A lone tryptophan sits on a strand at one end of this site on malonate decarboxylase holo-[acyl-carrier-protein] synthase from Oxalobacteraceae. From there the surface runs across leucine- and proline-rich loops and helices to an aspartate and an arginine.

The target sequence: MPATSTQRTARHQLVWLDACGWQAALASARPEHQPALQQWQHQQAPLVVRRREPDARADQICLGLPLPPDAVSGNKLRIGLRAARQHIARIKPALPLHLALGVDMPWQPVLLEFARAAQPFRLQVYGSLAMQVITGLPYLSARSDIDLLFHPRSAAQLEQCMGVLAQYAARLPLDGEIVFPGDQAVAWKEWQLAQASRAKVLVKASDGVRLSDTASLLATLEQH

The starting design, a 64-residue minibinder with two helices: MSKAQRRDTEAFEKVVFEYQQVVSDNESGEASDEELAEMLAKYEAAKASFAEKSPVHLEPWLNS

Predicted complex (target, then binder):
């Protein structure tokens, strides 16, 4: 579906730029990053929506180009860039989990089992797993996590999904976020601990980061 | 999920299930180390074959 100039973006969405978008990105890029951007354009690989910077113009979105981990140091460099909304050729949600099941990792059989158990929750993936599936580049290492996104529709569904995550957490390197209405994201492990202790949780949103109690976030699900 | 993806996934799932059974049987002493090695090789081949189909499986999602 082609992007519209008025559509709001959410963190972790995948964005493909048109030629004008790449021309602008290359013109503003640091010289040391230009070869990577040129290669990304040539491969027609997606960029990842990230948290908005305070000085971005209203017609811009903030994007990241996550490079594969450096083969020697293991460092993960993410090149930051901005693009005008009119230069988005394509936008997609984060990768559905069911498209990532053939991964070449020792935990692959457990991931398949997990995906069946979690099917009702329509989980998505981002990070190294998603990028490796989409690009074919070597993002995954022995230390990589499975970065999940879950968009609960009710408190009951959230509780059910948390149960499945907890069931598999010892056998899979699960990480990721619960995304409440309004693109309000909380790490699932932090949510799990906060439920037990009634502590506040760190909320990552498109416009910043803040602390919130779990009851306030749960209330957003009741209004749906 | 496309009809092709569903078929491919189901075929791969059968191999994964067989592999997990042989792993369990080996841990209990009911399958030999040789049986596990053979099943591991079958599983690795099926995994590679399934992974080669990823572009075909991705295309409907990309175009939806």

Every structure and binding outcome here is computed, not measured, and reflects how a structure prediction model judges the interface. Each mutant is built on the running best, initially the starting design, and its swaps are kept only if it does better. Target residues are L14, W16 and those numbered 90 or above; all others belong to the binder.

## Positions 24 and 38

What does S24→K/E38→A do? It makes the design less likely to bind, by the model. Neither helical position holds a lasting contact with the target before or after, though binder Q20 slips off target P109. The contacts offer little explanation.

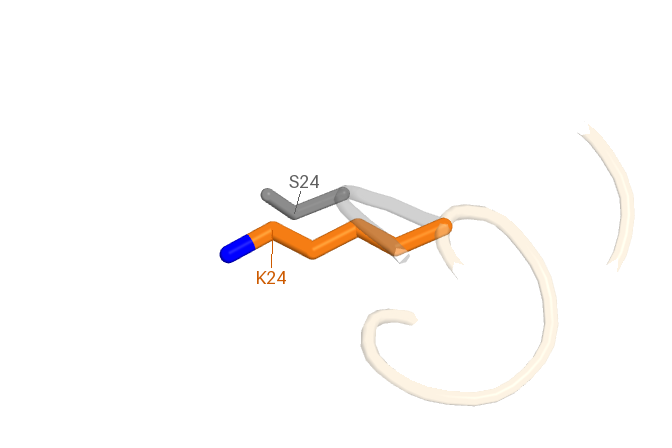
S24→K, with the old side chain gray and the new one orange; target residues, blue in other close-ups, are too distant to draw. The close-ups each come from a single predicted structure, whose polar contacts are dashed; the text counts only contacts that most of the models share.

## Positions 5, 58 and 63

How about Q5→H/L58→V/N63→D? Binding becomes far less likely, and the model cannot place the binder reliably. In the starting design, Q5 hydrogen-bonds to the backbone of target H98, L58 rests against L99 and V133, and N63 grazes R90. The shorter valine may underfill its hydrophobic spot, but this mutant cannot separate the swaps.

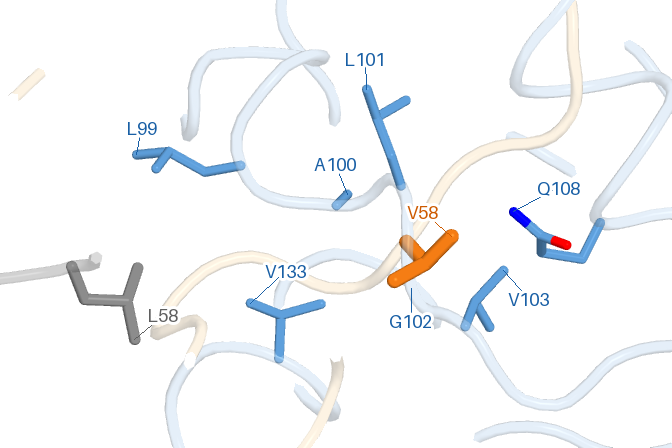
L58→V, laid onto the earlier pose, near target L99 and V133.

## Positions 20, 58 and 62

Does Q20→F/L58→M/L62→E help? No, the model finds it much less likely to bind and offers no trustworthy arrangement. Methionine keeps position 58 hydrophobic, but phenylalanine adds bulk where Q20 meets target P109, and glutamate puts a charge where L62 lies against target W16. Burying that charge could be costly.

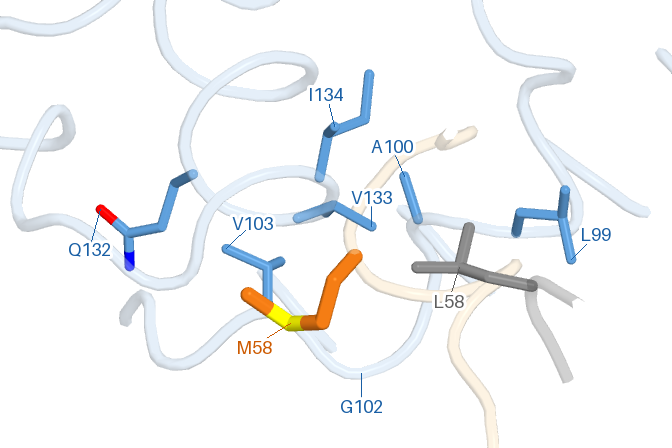
L58→M, superimposed on the earlier pose, beside target L99, V133 and I134.

## Positions 20 and 27

What follows from Q20→N/E27→K? The modelled chance of binding falls steeply, leaving no dependable complex. Asparagine shortens the side chain that reaches target P109, while the charge reversal affects a residue with no stable contact. Neither obviously accounts for so large a loss.

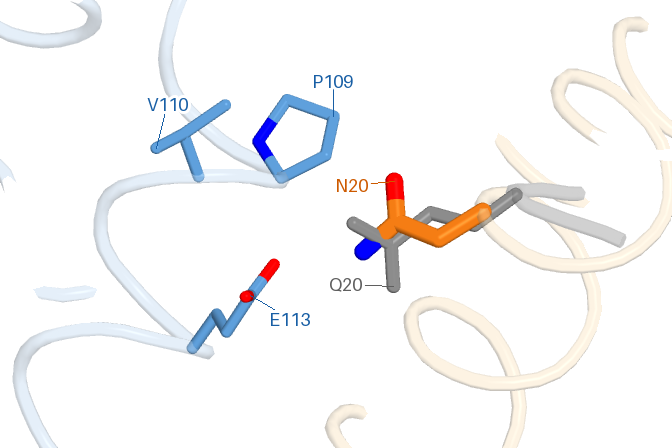
Q20→N, with target P109, V110 and E113.

## Positions 13 and 27

And E13→Y/E27→K? This mutant is far less likely to bind, by the model, and its placement is uncertain. Binder E13 normally leans on target L112 and forms a salt bridge with R116. Tyrosine lacks the charge for that pairing, although E27→K may share the blame.

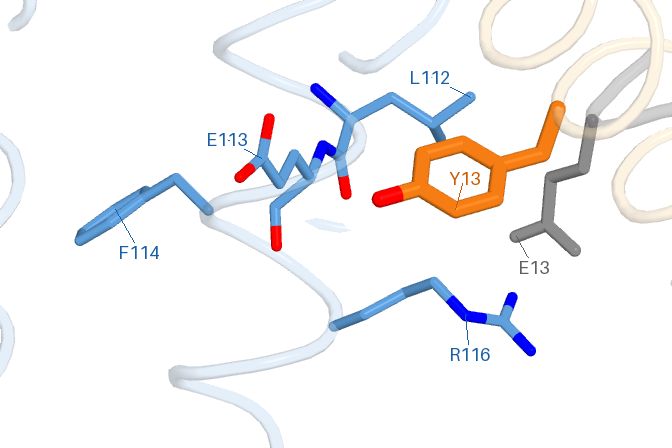
E13→Y, overlaid on the earlier pose, near target L112 and R116.

## Positions 13 and 47

Where does E13→S/K47→N leave us? With a design much less likely to bind, which the model cannot dock convincingly. Short, neutral side chains replace the binder's halves of the salt bridges to target R116 and D104, plausibly sacrificing both attraction and packing.

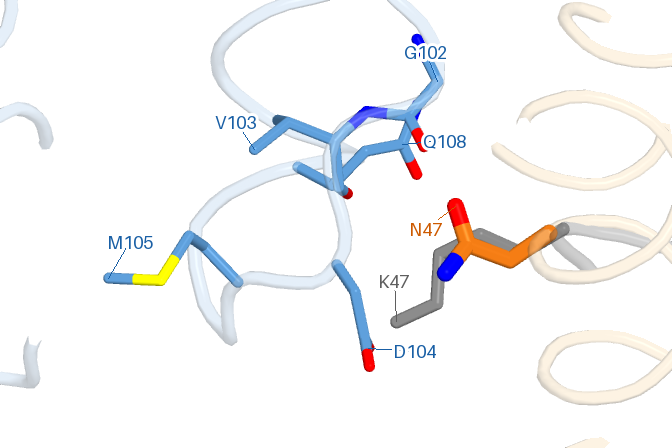
K47→N, laid onto the earlier pose, beside target D104 and Q108.

## Positions 7, 13 and 63

How does R7→K/E13→A/N63→D fare? Predicted binding is far less likely, with no reliable structure to inspect. R7 and N63 have little or no contact to lose, so suspicion falls on the alanine, which cannot pair with target R116.

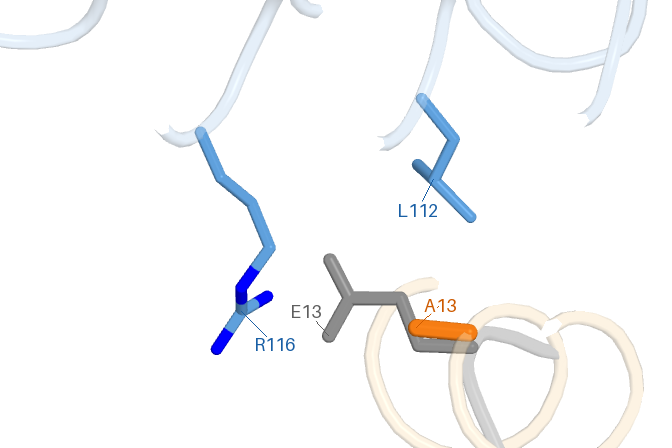
E13→A, superimposed on the earlier pose, with target L112 and R116.

## Positions 5, 55 and 63

What would you expect of Q5→H/P55→K/N63→D? It is far more likely to bind, by the model, and becomes the running best with all three swaps.

H5 keeps the hydrogen bond to the backbone of target H98 and adds packing against H98 and L99, as a flat ring with polar nitrogens can. K55 makes no lasting contact, though replacing proline may steady the second helix, and D63 still only brushes R90. Elsewhere, binder W61 gains target P93, while V16 leaves L112, Q20 loosens from P109 and Y43 loses its hydrogen bond to Q108.

No single swap can take the credit. Still, Q5→H/N63→D also appears in the second mutant, so the contrast lies in L58→V, P55→K or both.

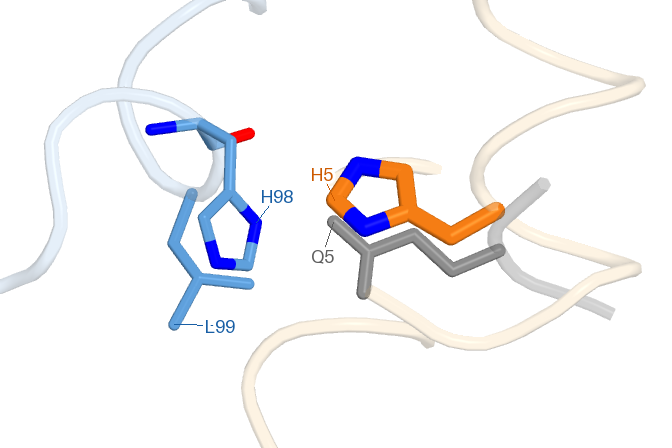
Q5→H, beside target H98 and L99.

## Positions 13, 43 and 61

What happens with E13→W/Y43→E/W61→V? The model rates binding much less likely and finds no convincing fit. Binder W61 spreads across target L14, K92, P93, L95, P96 and L99, a surface valine probably cannot cover. However, the mutant also removes the charge facing R116 and adds one near Q108 and P109.

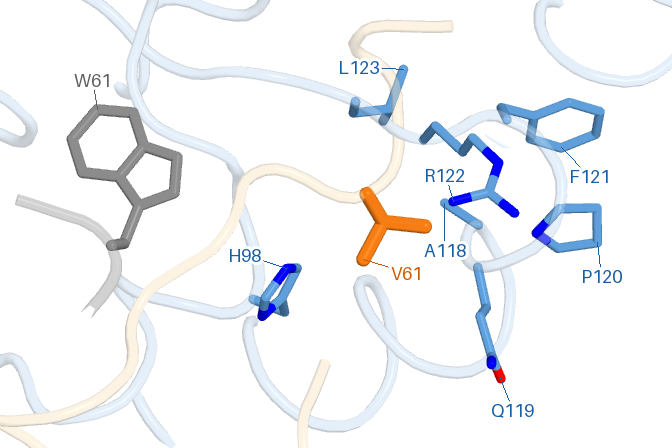
W61→V, overlaid on the earlier pose, with target H98, P120 and F121.

## Positions 16, 58 and 62

Is V16→R/L58→M/L62→E an improvement? No, it is far less likely to bind, by the model, and its position is unresolved. Charged side chains replace the hydrophobic ones touching target P109 and W16, probably a poor match for those rings. Both mutants containing L58→M/L62→E fare badly.

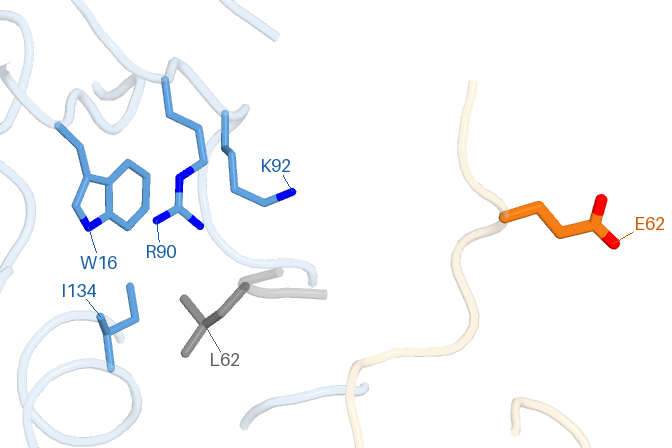
L62→E, laid onto the earlier pose, near target W16, R90, K92 and I134.

## Positions 20 and 47

Which way does Q20→M/K47→I go? Toward less likely binding, according to the model. M20 settles against target P109, I47 meets G102, V103, D104 and Q108, and binder V16 and Y43 regain contacts. But the salt bridge to D104 disappears, as does the hydrogen bond from H5 to target H98. The extra packing apparently fails to repay those polar losses.

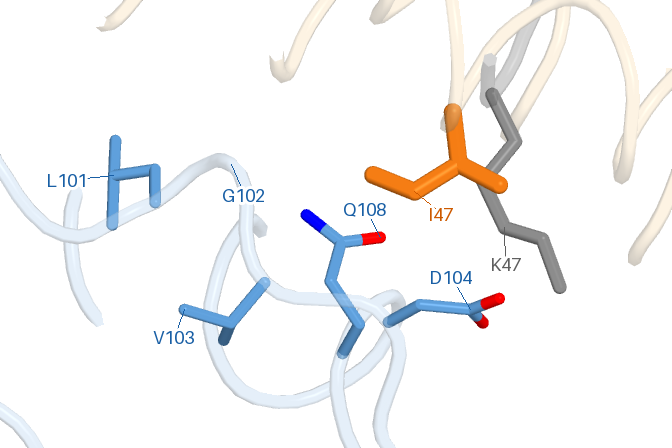
K47→I, with target G102, V103, D104 and Q108.

## Positions 2 and 9

What comes of S2→T/T9→I? The model judges it more likely to bind, and both swaps join the running best. Position 2 has no persistent contact either way. T9 only skims target L101 and L112, whereas I9 packs against L101, and binder W61 picks up A94. A larger hydrophobic side chain beside leucine is the likelier cause, though it is not tested alone.

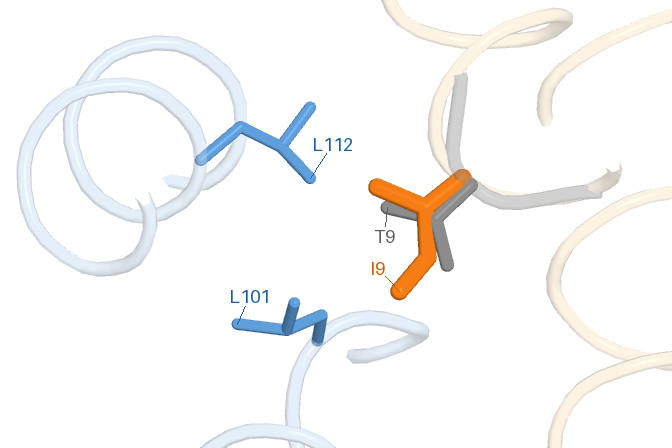
T9→I, near target L101 and L112.

## Positions 17, 22 and 58

How does the model take F17→H/V22→T/L58→V? It makes binding far less likely. Positions 17 and 22 stay clear of the target, while V58 keeps V133 but loses L99. Binder I9 and V16 also let go of L101 and P109, suggesting a wider loosening.

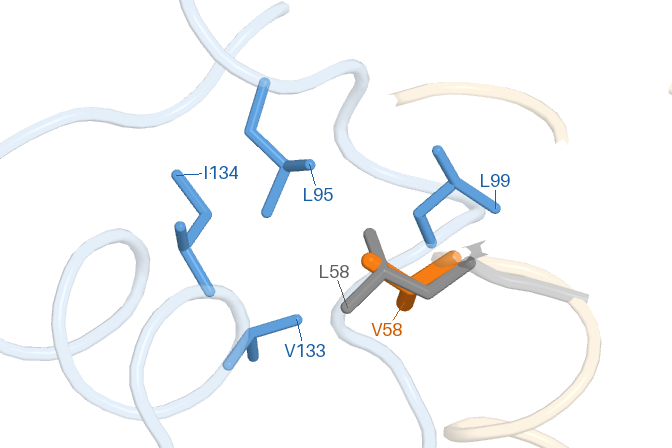
L58→V, with target L95, L99, V133 and I134.

## Positions 22, 30 and 58

What if the swaps are V22→T/E30→K/L58→V? The predicted likelihood of binding drops sharply. Neither 22 nor 30 engages the target, and this time V58 retains both L99 and V133, so losing L99 cannot be the general explanation. Binder V16 comes off P109, and K47 loses its salt bridge to D104.

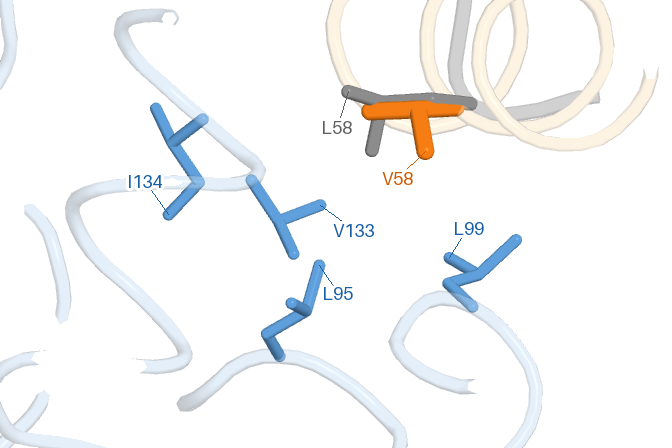
L58→V, beside target L99 and V133.

## Positions 51 and 58

Does A51→G/L58→V behave differently? It too is much less likely to bind, by the model. G51 grazes target G102 as alanine does, and V58 keeps its partners. Although K47 gains Q108, I9 and V16 lose L101 and P109. Glycine may also weaken the helix.

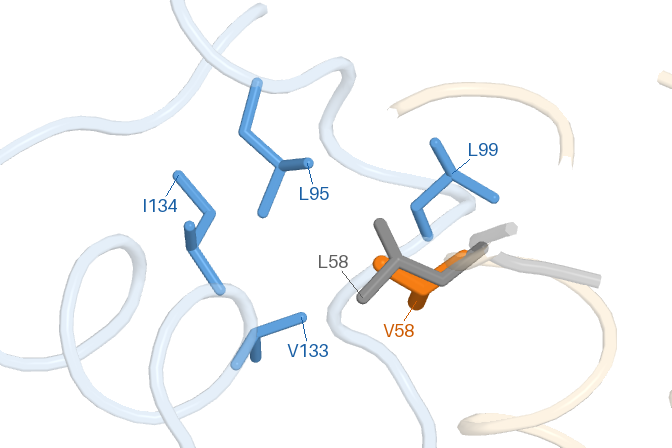
L58→V, among target L95, L99, V133 and I134.

## Positions 56 and 58

And V56→G/L58→V? Once more, modelled binding is far less likely. Position 56 stays out of contact, V58 still meets L99 and V133, and L62 gains target I134, yet V16 leaves P109. That loss recurs in every reliably placed V58 mutant. Perhaps the short, branched valine alters how the whole binder sits, though this swap always has company.

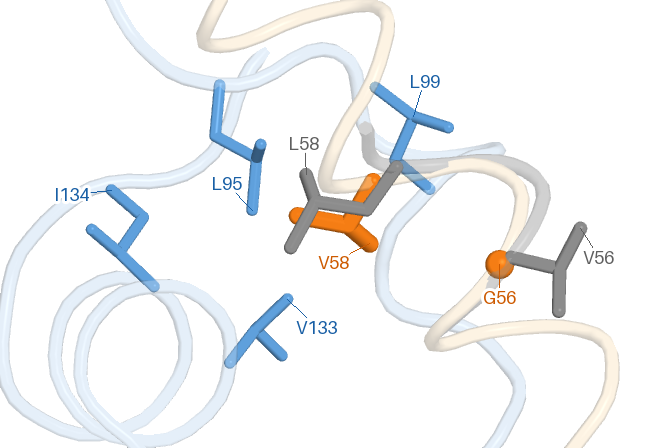
L58→V and V56→G, with target L99, V133 and I134.

## Positions 13 and 62

What is the effect of E13→F/L62→N? The design is far less likely to bind, by the model. F13 lies against target L112, E113 and R116 without a salt bridge, while N62 keeps the backbone hydrogen bond to R90 but loses target W16. Binder W61 also withdraws from P93, A94 and P96. New contacts, including a salt bridge from binder E10 to R116, evidently do not compensate.

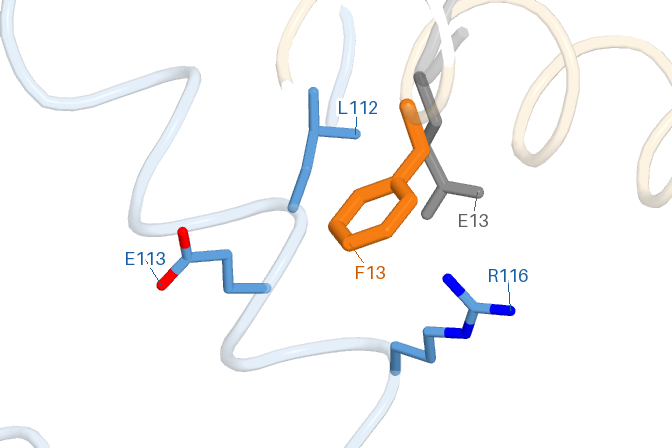
E13→F, beside target L112, E113 and R116.

## What this target wants

The overall best carries S2→T/Q5→H/T9→I/P55→K/N63→D and is far more likely to bind than the start, by the model.

Its sequence: MTKAHRRDIEAFEKVVFEYQQVVSDNESGEASDEELAEMLAKYEAAKASFAEKSKVHLEPWLDS

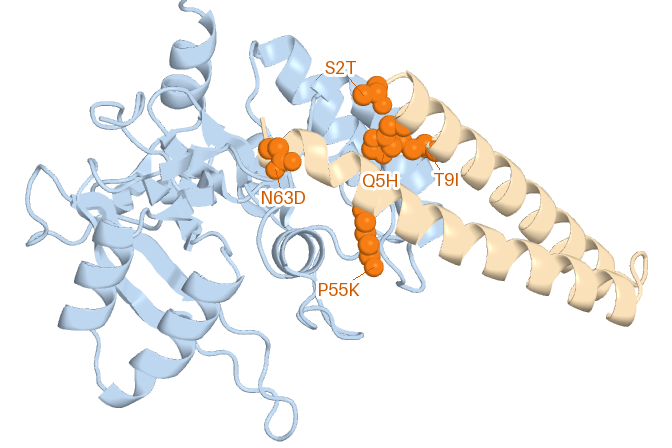
The final complex, with the target pale blue, the binder pale orange and the changed side chains as orange spheres.

The predictions favor large hydrophobic side chains at the end of the binder's second helix: leucine at 58 against target L99 and V133, tryptophan at 61 across L14 and the stretch from K92 to P96, and leucine at 62 against W16. On the first helix, they favor histidine at 5 beside target H98, isoleucine at 9 on L101 and valine at 16 on P109. Binder F12 and F50 add aromatic packing but are never swapped.

They also favor matched charges, with binder E13 facing target R116 and K47 facing D104. Because every mutant combines swaps, these preferences remain inferences. The model's results argue against trading those salt bridges for packing, shrinking positions 58 or 61, and putting polar or charged side chains at 16 or 62.